Biochemist: Which surface of the target, a GNAT-family acetyltransferase from Bifidobacterium animalis, does this 63-residue minibinder cover?

Target: MRHTGHHGERTAWWGRNLQKWIPVSSILRRLIVCEREGTIVSSCVCVIIPNLTRGVRPYAFVENVVTRADARGHGYATACLNHAKALAQQAGCYKMMLLTGSHDPKTLDFYRHAGYSSTDKTAFIQWL

Starting binder: PPPATITVMPLPSNEEILQKLQQAKRNPKASRKPQILLAVLRLLEETDDDADADDDDARRRRR

Structure prediction before any mutation:
């Protein structure tokens, strides 16, 4: 019985109320920094990209994931990625994605553990 | 593990980033945000490519 009429029907944004349902009108870039005792130990960038499909919902792209070599293994990058996920959810994103040039199984397992699938889509890269 | 703080800040245009970095270099008392940007850029320069992943468990199992 909850949500009837008030919240569920607001998802009927089609057509006439497009301006009300587009929460992101331009690219947003958010730097996420994990700091311990005044030292930056890990960071990433969450890019929120406007999109025309999936109900005009944005998506997020995560870039520049990095952790200090002497600070790895403590969950700092995971904390950064969790915040990126929260930001993407707050923005109404329908997906998050990232690319890595790493072939290190530890790095790949890290991203899989963080919830990123390496088999759902194919990436094509053209260097310029 | 020691407590860690997450800070989230807008990442402005690359032109504005360069201006903030110059501001941080000229003024030792520059605000915290330009100092954060400088520190992140140094960390990225010290690290190969995208990912020094934060999970050692998979590597320990392989060893």

Structural biologist: The edge and one face of a sheet, with nearby helices and loops. A binder strand pairs with the target strand running from R29 to E35, and the binder's second helix lies across target I40 and V66. All structures and binding outcomes here are computed predictions, not measurements.

Biochemist: The first mutant has L11→H and L37→I. L11 rests against target R29, L31 and V45, while L37 grazes target L31. Tighter or looser binding?

Structural biologist: Looser, by prediction. H11 adds a hydrogen bond to target R29 but leaves target L31, and I37 makes no lasting contact. Lost nonpolar packing may be responsible. The starting binder remains the working design.

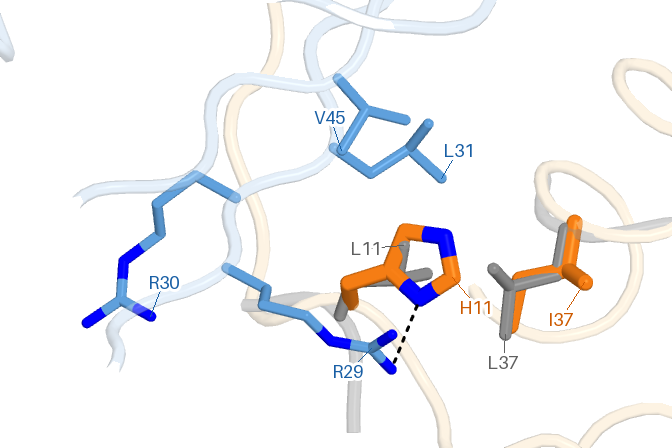
L11→H and L37→I near target R29, L31 and V45, with old side chains gray, new ones orange and target residues blue. Each close-up shows one of several predicted models, with close polar atoms joined by dashes; the description keeps to bonds found in a majority of the models.

Biochemist: Characterise the outcome of V8→M with R59→E. V8, in the strand, touches target R30, I32 and L87; R59 has no steady partner.

Structural biologist: Essentially unchanged predicted binding, so neither is kept. M8 meets target I32 and H83, and E59 brushes target G73. The strand site seems to tolerate a longer nonpolar side chain.

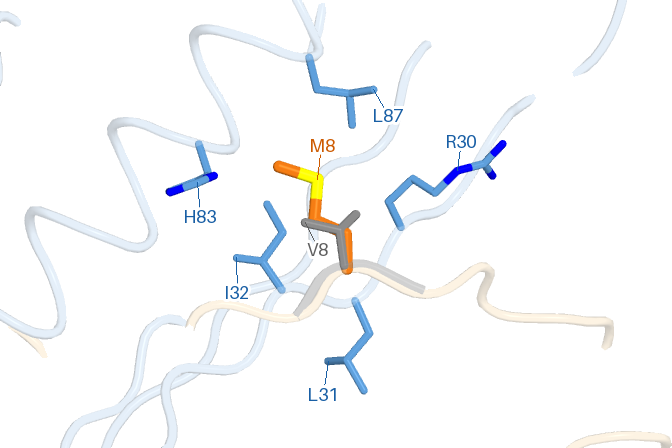
V8→M among target R30, I32, H83 and L87.

Biochemist: T5 pairs its backbone with target E35, and L43, in the second helix, touches target V66 and R68. Would T5→W with L43→E outcompete the working design?

Structural biologist: No, it is predicted to lose. No reliable bound arrangement emerges, so there are no contacts to interpret. A charge beside target V66, or added bulk on the strand, could be at fault.

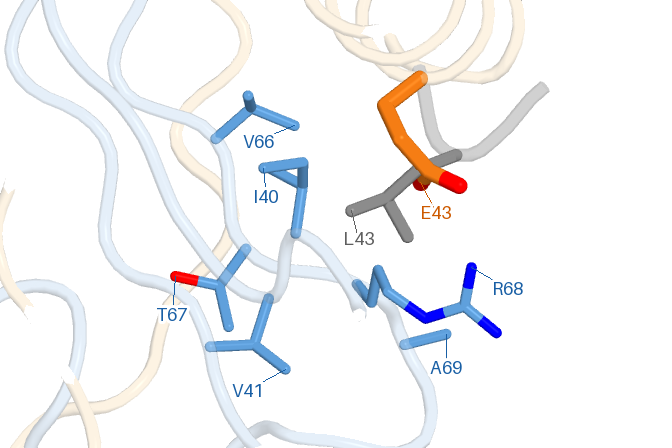
L43→E near target I40, V66 and R68.

Biochemist: In what direction would T7→I, S13→D and L43→M move binding? T7 pairs with target V33, S13 grazes target R29, and L43 sits on target V66 and R68.

Structural biologist: Upward, in the prediction, and this becomes the working design. I7 retains the backbone bond and adds packing on target V33 and E35. M43 keeps leucine's partners and also reaches target I40, V41 and S42, while D13 stays peripheral. Broader packing probably helps, though no single mutation can take the credit.

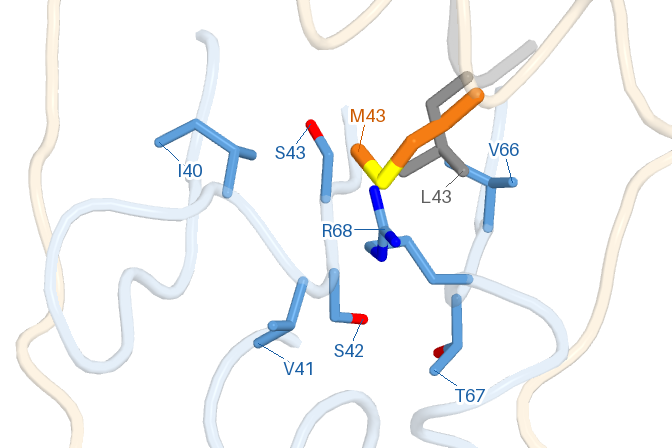
L43→M beside target I40, V41, S42, V66 and R68.

Biochemist: Would I7→L, P10→M and I36→L hurt the grip? I7 covers target V33 and E35, P10 skims target R29 and R30, and I36 touches target V33.

Structural biologist: Yes, they are expected to weaken binding. M10 gains target R30, but L7 and L36 both stop packing against target V33, with L36 turning to target I40. Uncovering that valine may be the cost.

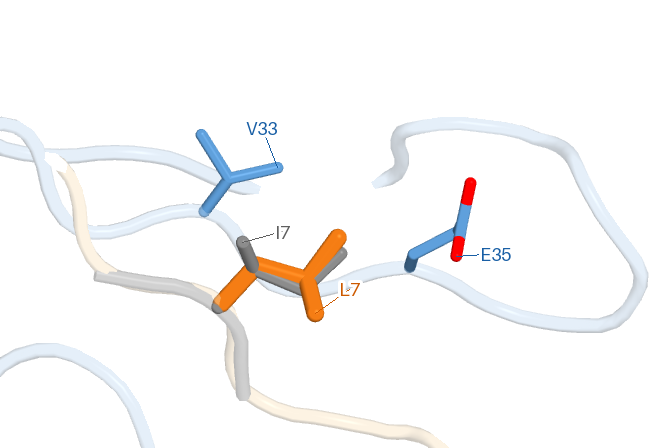
I7→L beside target V33 and E35.

Biochemist: Binder R32 forms a salt bridge with target E35, and T47 only brushes target V66 and R72. Could R32→L with T47→E cost some grip?

Structural biologist: Yes, the modelled grip loosens. E47 gains packing, a hydrogen bond to the backbone of target A69 and a salt bridge with target R72, but L32 has no steady contact. Losing the original charge pair may outweigh those gains.

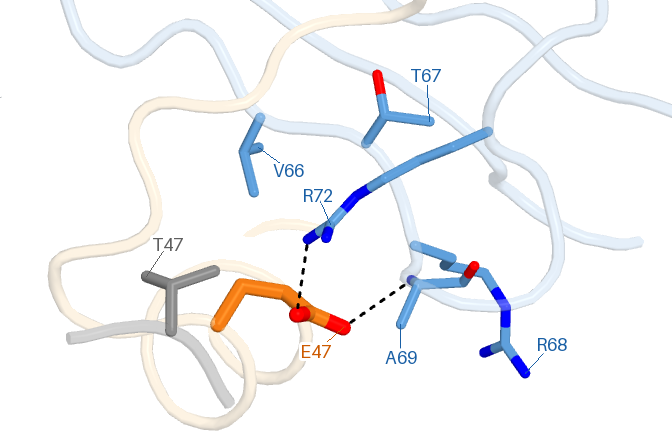
T47→E near target V66, R68, A69 and R72.

Biochemist: I6 nestles among target C34, A79, C80 and H83, A39 touches target I40, and R59 grazes target R72. Tighter or looser after I6→H, A39→W and R59→I?

Structural biologist: Far looser, as computed, with no dependable placement of the binder. Histidine may be too polar for that pocket, or tryptophan too large for alanine's space.

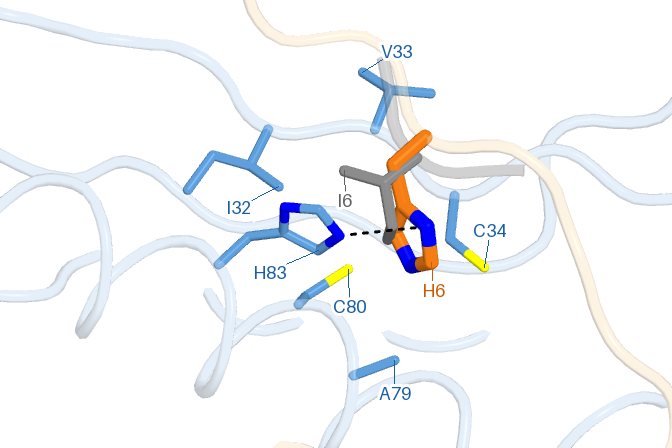
I6→H among target C34, A79, C80 and H83.

Biochemist: Characterise N14→T with I17→W, in the first helix. Both original residues just reach target R29.

Structural biologist: Impaired predicted binding. Neither replacement holds a contact, and binder D55 picks up target G75. The contacts don't explain the decline.

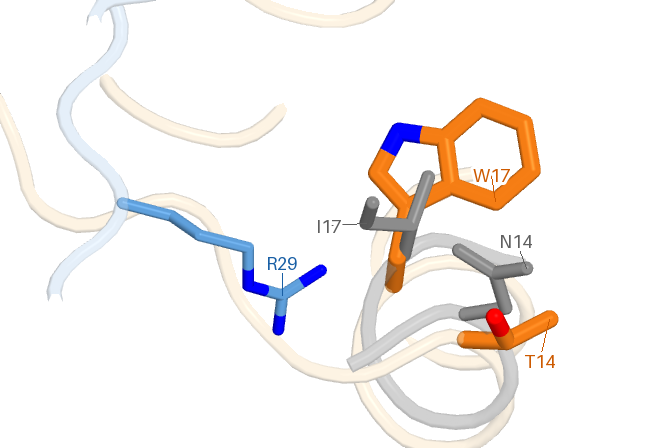
N14→T and I17→W with target R29.

Biochemist: Would P2→V with D54→S outcompete the working design? P2 lightly touches target R36, and D54 skims target V65, T67, R72 and T107.

Structural biologist: Plausibly not; the predictions look evenly matched, and neither is kept. V2 settles against target R36, H74 and Y76, while S54 makes only glancing contacts. The extra packing apparently adds little.

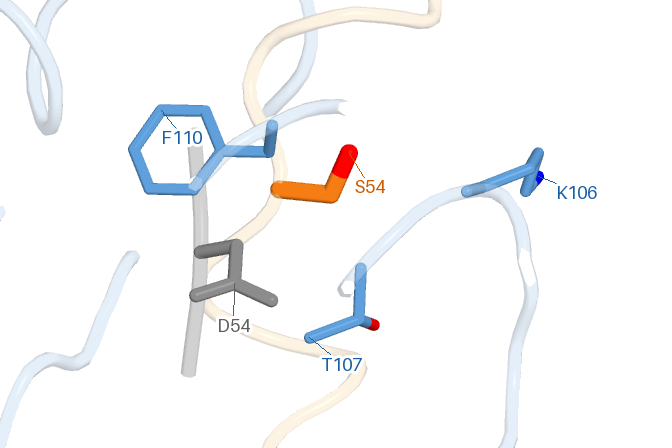
D54→S near target K106, T107 and F110, with the old binder overlaid on the new pose.

Biochemist: Which way, if any, would M43→Q and D57→W move binding? M43 spans target I40, V41, S42, V66 and R68; D57 grazes target G73.

Structural biologist: Downward, by prediction. Q43 hydrogen-bonds to the backbone of target I40 but packs only against target R68. W57 gains target A77 and F110, perhaps too little to replace methionine's coverage.

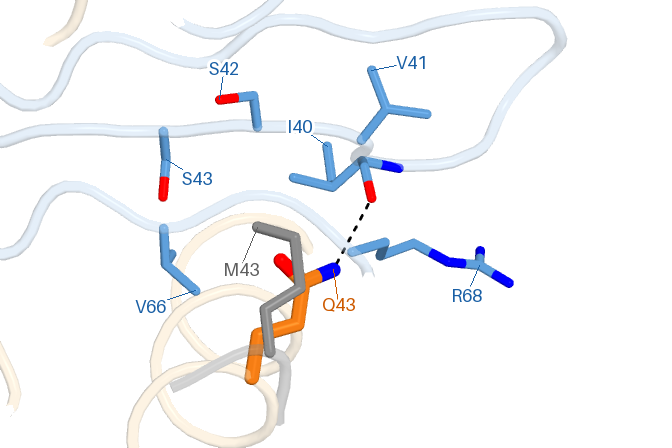
M43→Q beside target I40, V66 and R68.

Biochemist: Would V8→M, R32→Y and D55→N hurt the grip? V8 contacts target R30, I32 and H83, R32 bridges to target E35, and D55 leans on target F110.

Structural biologist: Yes, computed binding weakens. M8 touches target I32, H83 and L87, Y32 loses the bridge, and N55 leaves target F110. Since V8→M appears tolerated earlier, suspicion falls on the other two, especially the recurring loss of R32.

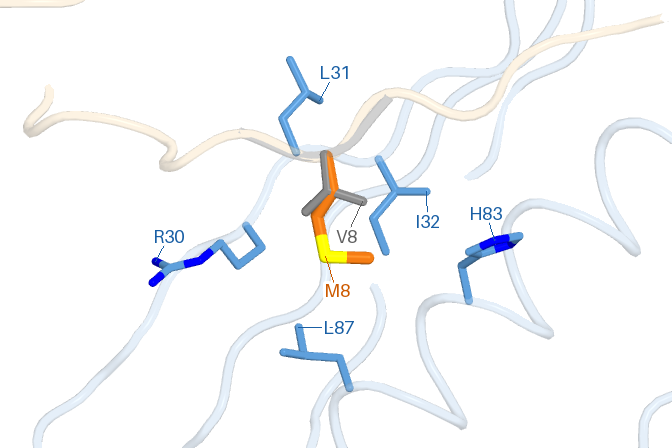
V8→M near target I32, H83 and L87.

Biochemist: Neither L41 nor A51 in the binder has a steady target contact. Could L41→Y with A51→G cost some grip?

Structural biologist: No, the predicted grip tightens, making this the working design. Neither new residue engages the target. Elsewhere, binder L11 gains a hydrogen bond to target R29 but leaves target L31, and binder D54 meets target S102. Glycine might let its loop settle differently, but the contacts give no clear explanation.

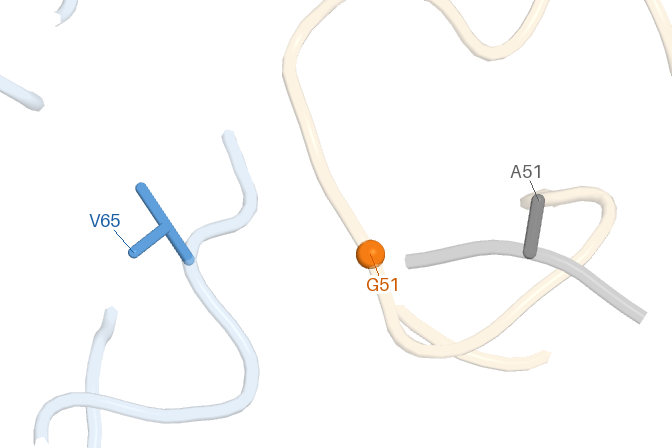
A51→G with target V65, the old binder overlaid on the new pose.

Biochemist: Tighter or looser after D13→Y, M43→D and D52→M? D13 brushes target R29, M43 fills its site around target I40 and V66, and D52 skims target T100 and G101.

Structural biologist: Much looser in the model, and the binder shifts. Y13 and M52 rest on target R29 and R72 respectively, but D43 hardly reaches its neighbours. A short, charged side chain probably suits that largely nonpolar site poorly.

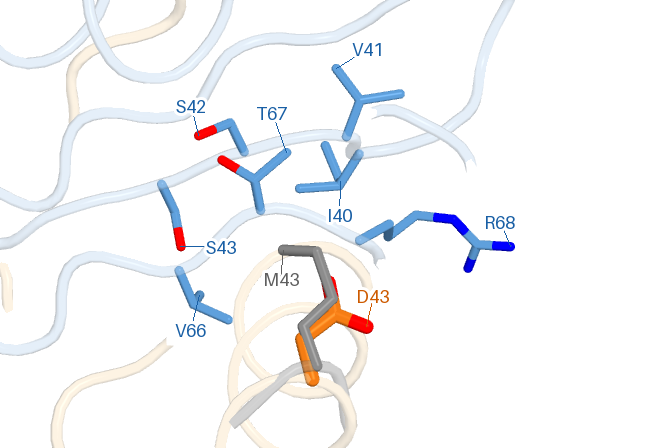
M43→D near target I40, V66 and R68.

Biochemist: Characterise I6→G, I36→Y and L44→I. I6 occupies the pocket by target C34 and A79, I36 covers target V33, and L44 touches target N64 and V66.

Structural biologist: Severely impaired predicted binding, with a displaced binder. G6 has no side chain to fill the pocket, a likely contributor. Y36 also moves to target E35 and I40, and I44 retains only target V66.

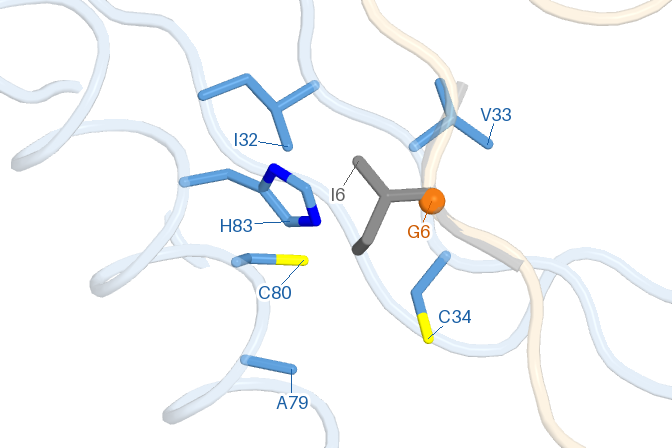
I6→G among target C34, A79, C80 and H83.

Biochemist: Would I36→H, D52→F and D55→Y outcompete the working design? I36 sits on target V33, D52 grazes target T100 and G101, and D55 now lacks a steady partner.

Structural biologist: No, that mutant is predicted to lose heavily. The binder moves, H36 trades target V33 for E35 and I40, F52 scarcely engages, and Y55 meets target K106. Losing isoleucine's fit on the sheet may again matter.

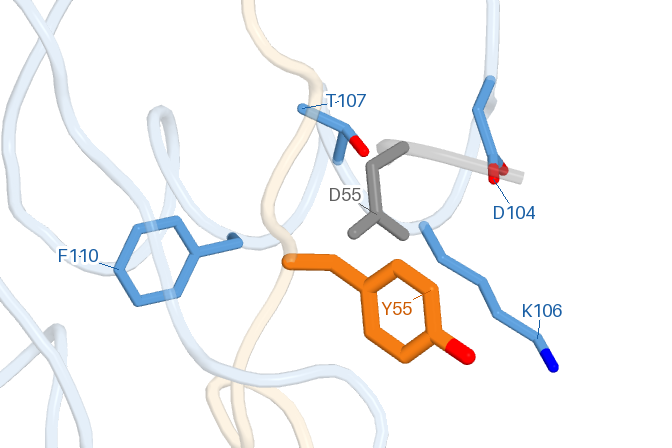
D55→Y near target K106, T107 and F110, with the old binder overlaid on the new pose.

Biochemist: P2 now rests on target R36, and D54 on target S102. In what direction would P2→V and D54→S move binding on this background?

Structural biologist: No direction; predicted binding stays about level, and the working design stands. V2 only brushes target R36 and E37, while S54 lies against target V65, V66 and T67. These loops seem to exchange contacts cheaply.

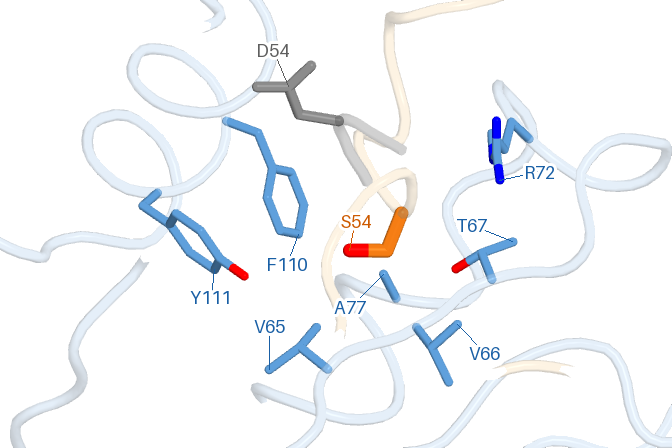
D54→S near target V65, V66 and T67, with the old binder overlaid on the new pose.

Biochemist: Would P1→M, M9→V and A53→I hurt the grip? P1 grazes target H74, M9 pairs with and packs against target L31, and A53 has no stable contact.

Structural biologist: No, binding is expected to hold steady, though none is kept. V9 preserves both interactions, M1 meets target H74, and I53 reaches target V65, V66, T67 and F110. Why the added contacts bring no gain is unclear.

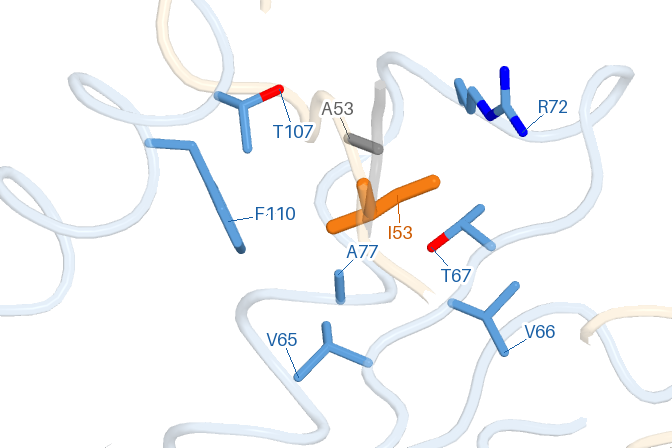
A53→I beside target V65, V66, T67 and F110.

Biochemist: Could P3→D with M43→Q cost some grip? P3 just reaches target R36, and M43 still spans target I40, V41, S42, V66 and R68.

Structural biologist: No, the modelled grip stays much as before, although the binder shifts. D3 forms a salt bridge with target R36 and a hydrogen bond to target Y76. Q43 bonds to the backbone of target I40 and touches target V66 and R68. These polar links may offset lost packing. Neither mutation is kept.

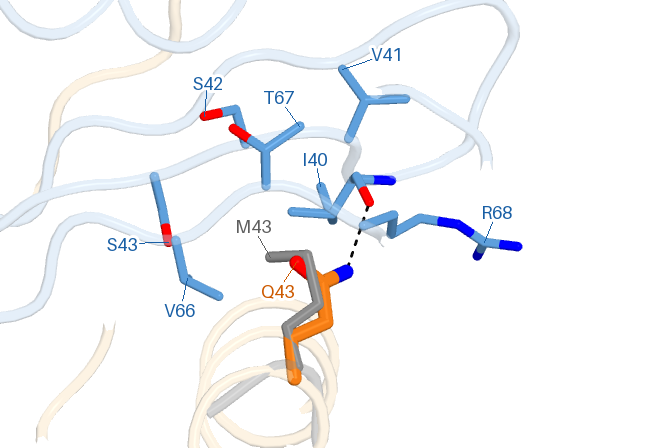
M43→Q near target I40, V66 and R68.

Biochemist: Which design comes out best overall, and what does this target want?

Structural biologist: The one carrying T7→I, S13→D, L41→Y, L43→M and A51→G. Its predicted binding is far better than the starting binder's, with moderate confidence in the interface.

Final binder: PPPATIIVMPLPDNEEILQKLQQAKRNPKASRKPQILLAVYRMLEETDDDGDADDDDARRRRR

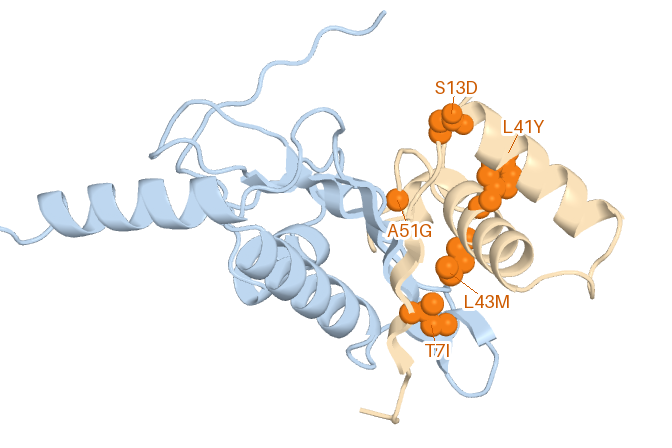
The final complex, with the target pale blue, the binder pale orange and side chains that differ from the start as orange spheres.

Structural biologist: Because the mutations come in groups, individual preferences are inferences. The predictions favor backbone pairing through binder positions 5, 7, 9 and 11, with nonpolar I6 in the pocket by target C34 and A79, and isoleucines at 7 and 36 near target V33. On the second helix, they favor positive R32 opposite target E35, and a long, flexible, nonpolar side chain at 43 between target I40 and V66.

They disfavor acids at binder position 43, histidine or glycine at 6, and replacing R32 or I36. Extra contacts from the binder's N-terminus or acidic tail bring no clear predicted benefit.